# Editing a minibinder against a Rhodocytophaga response regulator

The binder covers a largely helical surface of a response regulator from Rhodocytophaga, where exposed hydrophobic side chains lie among serines, threonines, tyrosines and acidic residues. The target sequence may be one domain of the protein.

Target: MERIRQLLIIDDDLASRRLMVEAAKELFVHTKIITYPNALDALSYITTYCIPTLDNPHVFCPELILLDVNLPVIDGYEFLSELHSIEGLQHNNTSILLVSSLPYEKEKRKVALFPVLGYLEKPVTLENLRFALKNILPE

Starting minibinder, 81 residues: PDDEPRSPRQALALLPILLRVAERQQERFAGSGDEEAKRAIARLIEEIRAEYARVRRNGSNREAYVAGIRAARWRLLRYNL

Folding the sequences together gives this model.
């Protein structure tokens, strides 16, 4: 899969974050995997590298974000709202996969407000991640 | 990695986000008796607004707005403001 150069993982739980990194490494051999424990740091990264400037017109943006819903300070839904509000953000094929310990049925109304690939209930495994990403994986 | 804004345009993208987060925290504490938190949040909001205005009119340099953004992020993350 040559379309994904960057994968961003946002999860405040170290164990969950490590499980996602391990699963992603199996699926994406040549992809840079970047992790953040909170949404503010992730938004700072995105505003730094995904908004072109006169001196640096080339953007370097994640094509896929694995996004925990339950985050401190800014939750996953607030992150999506802020992400979509950024002026000057270069259009790209950034896909969002939500991850949560909460059942989808409890969250489905909130999830419907955003264009996401899907919603994975924790724990994230190779198999459920592969299935959730089937439409963007080459096989 | 250096996740700090490298230009005024990037700072102007991030500062409104920090402001909305701070304003949401202000609402959370509005009904509380925690006067220290209320005062800290109000001061943070004023500082973010002032920095945004300075950057927008080219009255701030990179060193200044990076320092302001770093401080705001740290206060929001460390104290859950």
């Amino acid at each position: 899969m040559e379309r994904i150069r960057q994968l961003l993982i946002i999860d405040d739980d170290l164990a969950s974050r490590r499980l996602m990194v391990e699963a992603a490494k199996e699926l994406f051999v040549h992809t840079k995997i970047i992790t953040y424990p909170n949404a503010l740091d992730a938004l700072s990264y995105i505003t730094t590298y995904c908004i072109p400037t006169l001196d640096n017109p080339h953007v370097f943006c994640p094509e896929l974000i694995l996004l925990d819903v339950n985050l401190p300070v800014i939750d996953g839904y607030e992150f999506l709202s802020e992400l979509h509000s950024i002026e000057g953000l270069q259009h790209n094929n950034t896909s969002i996969l939500l991850v949560s310990s909460l059942p989808y049925e409890k969250e489905k109304r909130k999830v419907a407000l955003f264009p996401v690939l899907g919603y994975l209930e924790k724990p994230v495994t190779l198999e459920n991640l592969r299935f959730a990403l089937k439409n963007i994986l080459p096989e | 990695p250096d996740d700090e804004p490298r230009s005024p345009r990037q700072a102007l993208a991030l500062l409104p986000i920090l402001l909305r987060v701070a304003e949401r925290q202000q609402e959370r504490f509005a009904g509380s008796g925690d006067e220290e938190a209320k005062r800290a949040i109000a001061r943070l909001i004023e500082e973010i607004r002032a920095e945004y205005a300075r950057v927008r009119r080219n009255g701030s340099n990179r060193e200044a707005y990076v320092a302001g953004i770093r401080a705001a992020r740290w206060r929001l993350l460390r104290y859950n403001l």

All structures and binding effects here are computed predictions, not measurements. Each variant is made from, and compared with, the best design so far, called the current lead.

## 1. L14T

Problem: Binder L14, in helix 1, rests against target S44. What does a smaller, polar threonine do here?

Solution: Predicted affinity decreases. T14 hydrogen-bonds to target T47, but binder D3 loses its backbone hydrogen bond to target S44. The new bond probably cannot replace leucine's nonpolar bulk.

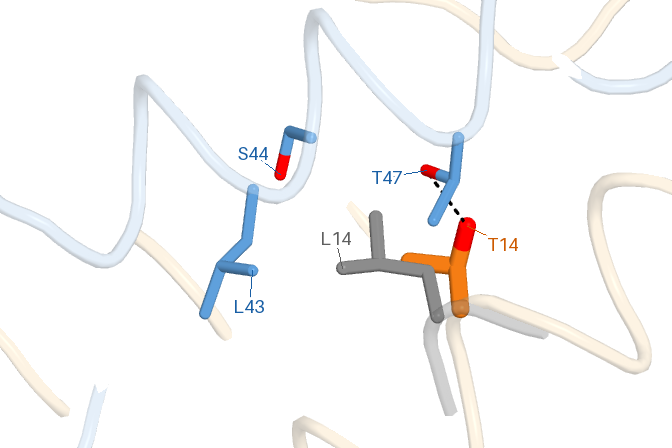
L14T with target L43, S44 and T47; in close-ups the old side chain is gray, the new one orange and target residues blue. Here and below, any dashes link polar atoms that lie close in one sampled model; the text counts only contacts that most of the models share.

## 2. L77S

Problem: In helix 3, binder L77 touches target N38 and L40. How does serine compare?

Solution: The modelled interface deteriorates. S77 only grazes target V73, and binder R73 loses its hydrogen bond to target S44. Serine seems too small and polar to cover L40.

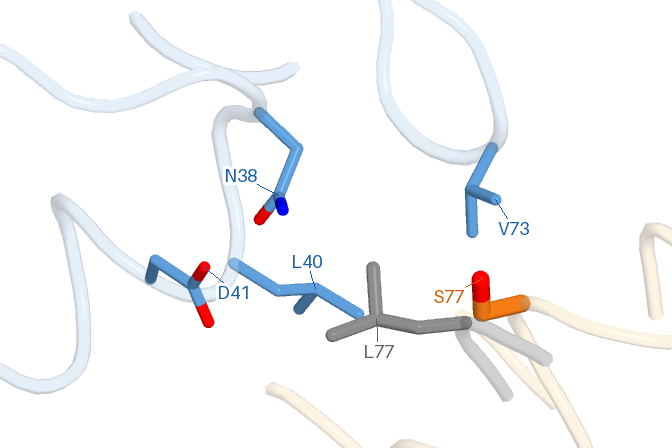
L77S with target N38, L40, D41 and V73.

## 3. L14A

Problem: What happens when binder L14, which lies against target S44, becomes alanine?

Solution: This variant is expected to be a much weaker binder. A14 touches target L40, while binder D3 and R6 lose contacts with target S44, Y45 and Y49. Together with L14T, this suggests that leucine's bulk helps seat the N-terminal loop.

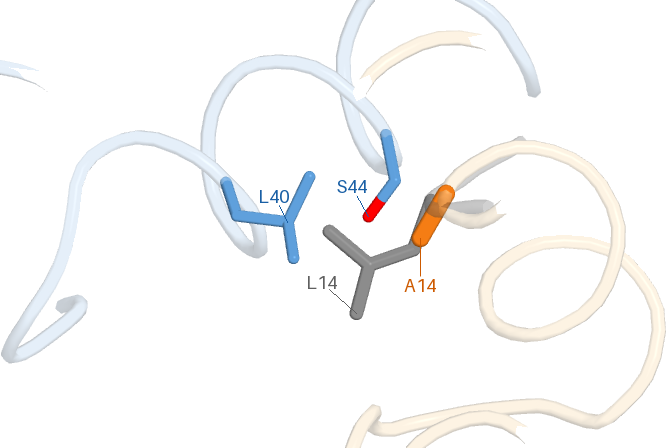
L14A with target L40 and S44, the old binder laid onto the new pose.

## 4. R73Y

Problem: Binder R73, in helix 3, forms a salt bridge with target D41 and a hydrogen bond to S44. What follows from substituting tyrosine?

Solution: The edit is predicted to be damaging. Y73 instead meets target N38, L40 and V73. Binder R70 takes up a bridge to D41, but binder D3, R6 and I17 lose packing. The gains apparently fail to repay the lost contacts.

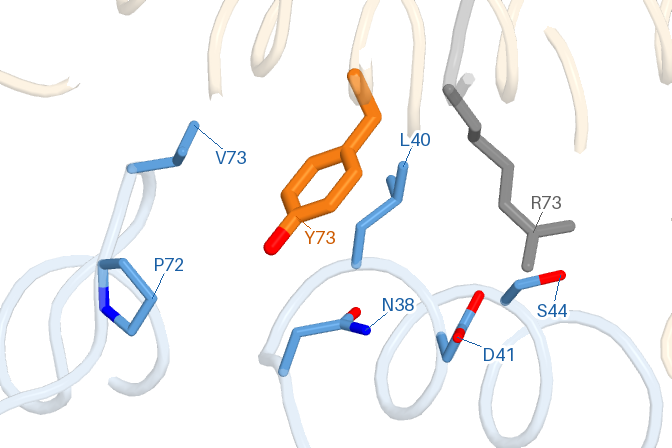
R73Y with target N38, L40, D41, S44, P72 and V73.

## 5. L18M

Problem: Binder L18, in helix 1, just brushes target L40. How does methionine fare?

Solution: It is predicted to be tolerated, with no clear gain, and is not kept. M18 also scarcely reaches L40, which may explain why the swap matters little.

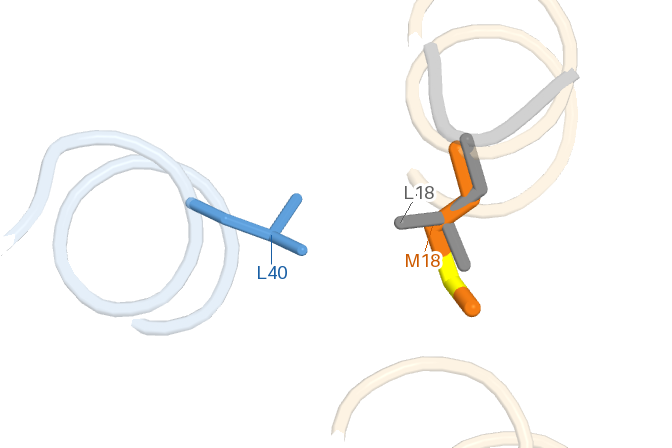
L18M with target L40.

## 6. R9K

Problem: Binder R9, in helix 1, leans on target I51 and hydrogen-bonds to the backbone of P52. What does lysine change?

Solution: Predicted affinity increases, and R9K becomes the current lead. K9 preserves both interactions and also touches target T53. Its slimmer tip may fit this target loop better.

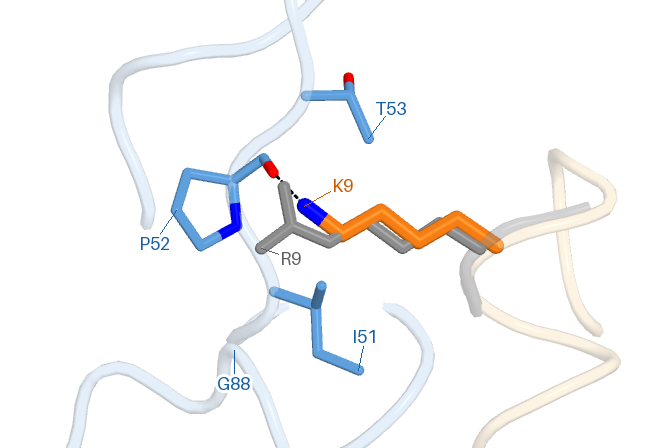
R9K with target I51, P52, T53 and G88.

## 7. Q10F

Problem: Binder Q10, in helix 1, contacts target T47 and T48 and hydrogen-bonds to the T48 backbone. What is the effect of phenylalanine?

Solution: The modelled interface deteriorates sharply. F10 touches both threonines, but its ring cannot make the hydrogen bond. Binder D3 and E4 also lose backbone bonds to the target, so glutamine probably helps position that loop.

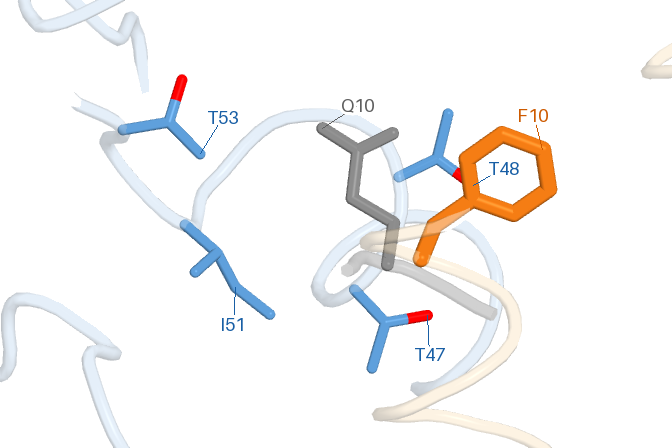
Q10F with target T47, T48, I51 and T53.

## 8. L76F

Problem: Binder L76, in helix 3, sits against target L40. How does the larger phenylalanine compare?

Solution: It is expected to reduce affinity greatly. F76 reaches target L40 and V73, but binder R73 loses contact with L40, and binder L77 with target N38. The ring may crowd its neighbours.

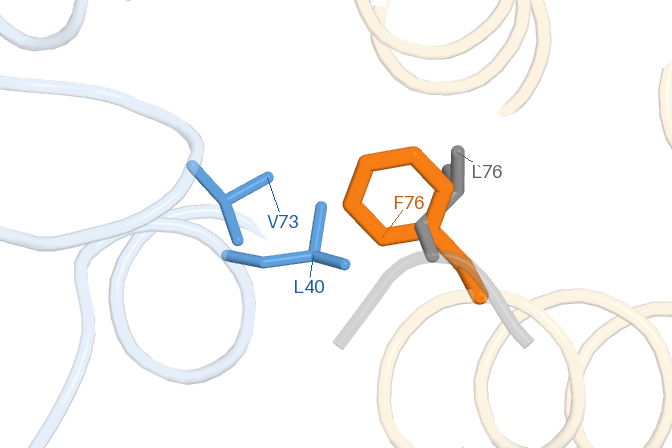
L76F with target L40 and V73.

## 9. R20K

Problem: Binder R20, in helix 1, forms a salt bridge with target E82. What happens with lysine?

Solution: Predicted affinity decreases steeply. K20 still bridges to E82 and lies against it, while binder R73 loses contact with target L40. These contacts do not explain so large an effect; arginine's reach and broader charged group may matter.

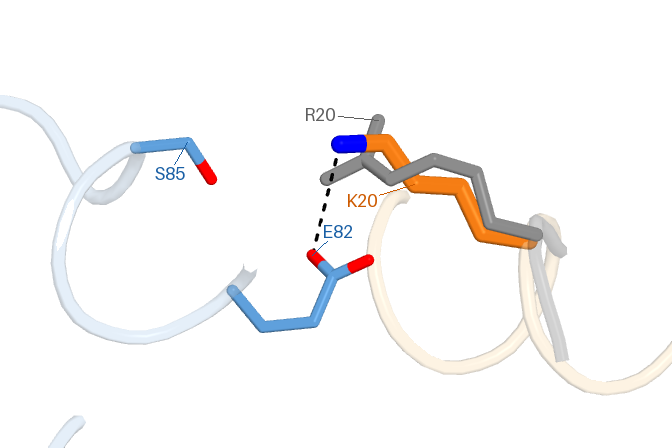
R20K with target E82 and S85.

## 10. I17V

Problem: Binder I17, in helix 1, touches target E82 and I86. What does shortening it to valine do?

Solution: Predicted affinity is about unchanged, and the current lead stays. V17 keeps both partners, while binder Q10 shifts its packing from target T47 to I51. A smaller branched side chain seems sufficient.

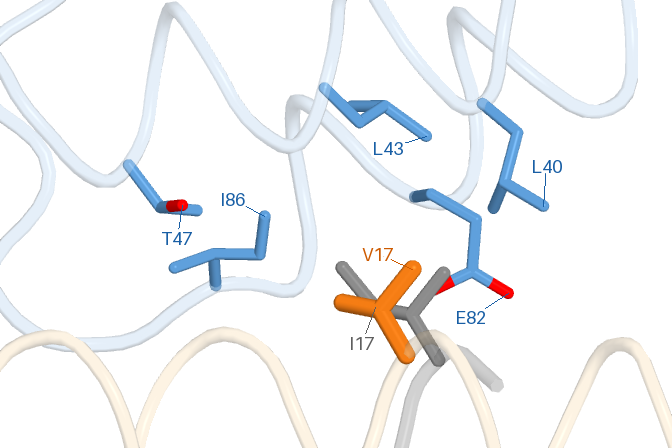
I17V with target L40, L43, T47, E82 and I86.

## 11. A13L

Problem: Binder A13, in helix 1, lies against target T47. How does leucine fare?

Solution: The variant is expected to be a weaker binder. L13 meets target I51 instead, binder Q10 also loses T47, and contacts around target L40 rearrange. The added bulk may displace the helix.

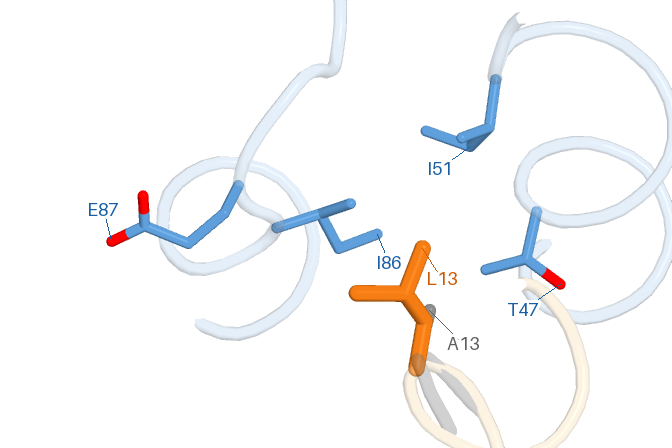
A13L with target T47, I51, I86 and E87.

## 12. L76V

Problem: What if binder L76, in contact with target L40, becomes valine?

Solution: The modelled interface deteriorates. V76 still touches L40, but binder D2, R73 and L77 lose contacts with target Y49, S44 and N38, respectively. The shorter side chain may alter how helix 3 sits.

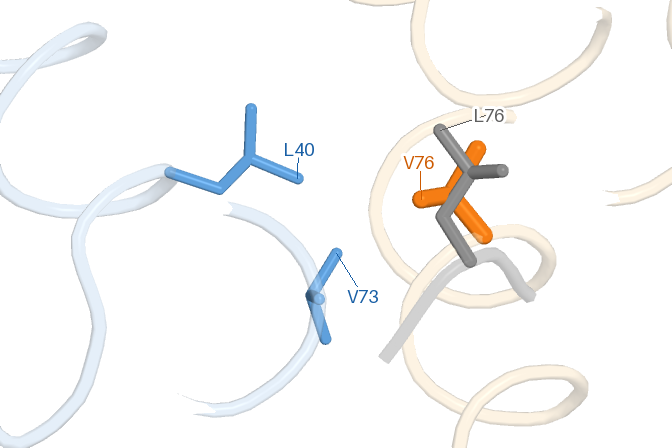
L76V with target L40 and V73.

## 13. L76A

Problem: Alanine now replaces binder L76 opposite target L40. What results?

Solution: The edit is predicted to be severely damaging. No reliable bound arrangement emerges, so its contacts cannot be described. With L76F and L76V, it suggests that leucine's size and shape suit this spot.

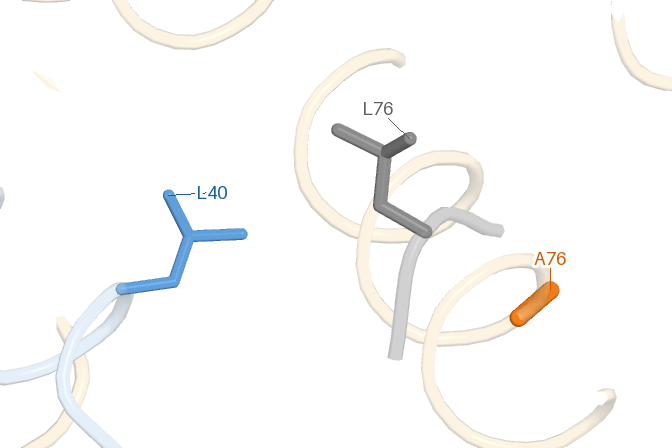
L76A with target L40, the variant laid onto the earlier design's pose.

## 14. R73K

Problem: Binder R73 touches target L40, D41 and S44, with a salt bridge to D41 and a hydrogen bond to S44. How does lysine compare?

Solution: It is expected to enhance affinity, making R9K/R73K the current lead. K73 keeps both polar interactions, which tyrosine gave up, and binder D3 trades its backbone bond to target S44 for packing. The contacts leave the advantage over arginine unexplained.

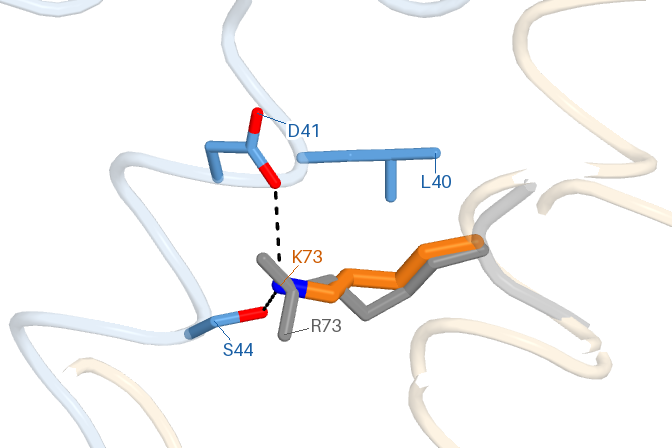
R73K with target L40, D41 and S44.

## 15. N58D

Problem: Binder N58, in a loop, has no lasting contact with the target. What does aspartate do?

Solution: Predicted affinity holds roughly steady, and the edit is not kept. Binder P1 gains contact with target Y36, but D58 remains off the interface, probably too distant for its charge to matter.

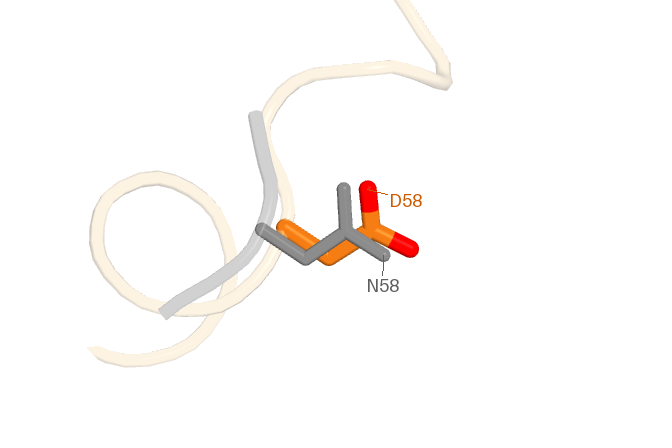
N58D, with no target residue near enough to draw.

## 16. E4Q

Problem: Binder E4, in the N-terminal loop, makes a backbone hydrogen bond to target T48. What follows from switching to glutamine?

Solution: The edit is predicted to be tolerated, leaving the current lead in place. Q4 keeps that bond, though binder Q10 loses one to the backbone of target I51. Position 4 seems to act mainly through its backbone.

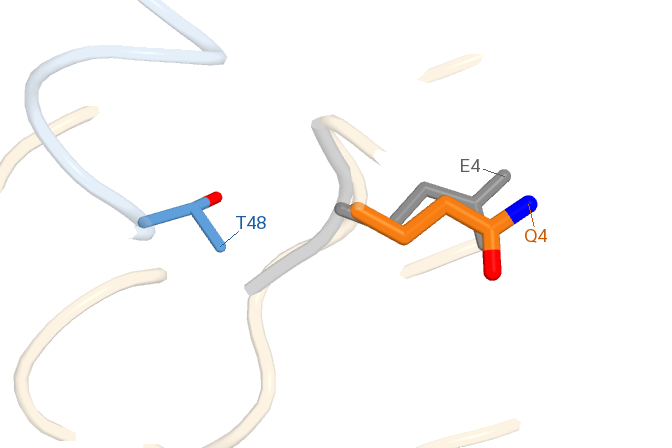
E4Q with target T48.

## 17. D3I

Problem: Binder D3, in the same loop, touches target S44 and Y45, bonds through its backbone to T48 and lies near acidic D41. What does isoleucine change?

Solution: The modelled interface improves, and D3I joins the current lead. I3 retains those contacts and adds packing against target Y36 and D41. Binder L14 and V21 gain target L43 and L40, respectively. Replacing a repelling charge with nonpolar surface probably helps, although binder E4 now approaches D41.

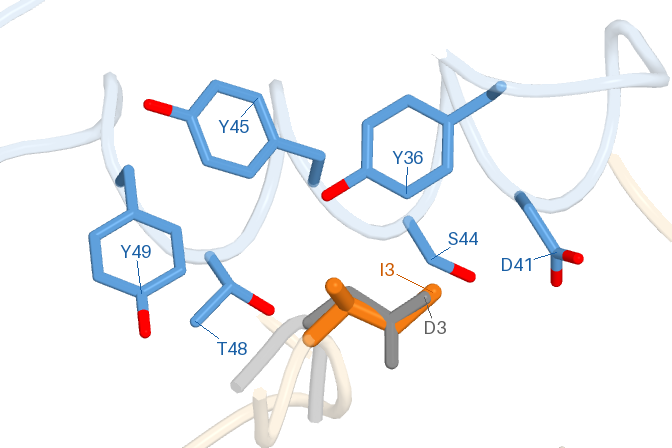
D3I with target Y36, D41, S44, Y45, T48 and Y49.

## What this target wants from a binder

The best design is R9K/R73K/D3I. It has a confidently modelled interface and is expected to be a much stronger binder than the start.

Final sequence: PDIEPRSPKQALALLPILLRVAERQQERFAGSGDEEAKRAIARLIEEIRAEYARVRRNGSNREAYVAGIRAAKWRLLRYNL

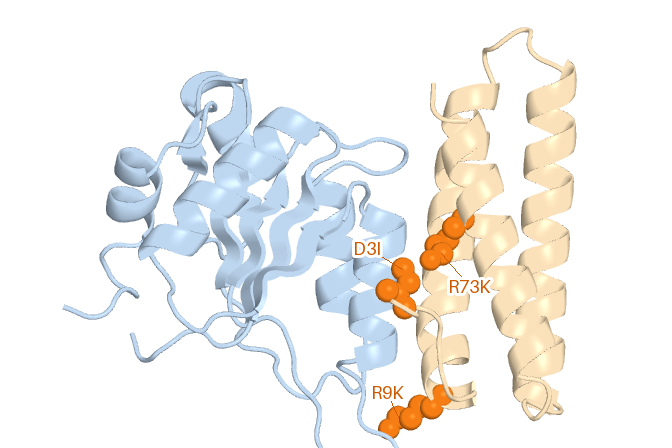
The final complex, with the target pale blue, the binder pale orange and side chains that differ from the start as orange spheres.

The predictions favor leucines at binder positions 76 and 77, over target L40, and at 14, against target L43, S44 and T47. They prefer isoleucine to aspartate at binder position 3 and alanine to leucine at 13, while 17 accepts isoleucine or valine.

Among polar contacts, they favor binder Q10 and K9 for bonding to the target backbone, binder K73 opposite target D41, and binder R20 opposite target E82. The choice between lysine and arginine therefore depends on the site.

The predictions argue against shrinking the leucines at 14, 76 or 77, and against the aromatic replacements tried at 10, 73 and 76, where a new ring comes with lost contacts elsewhere on the interface.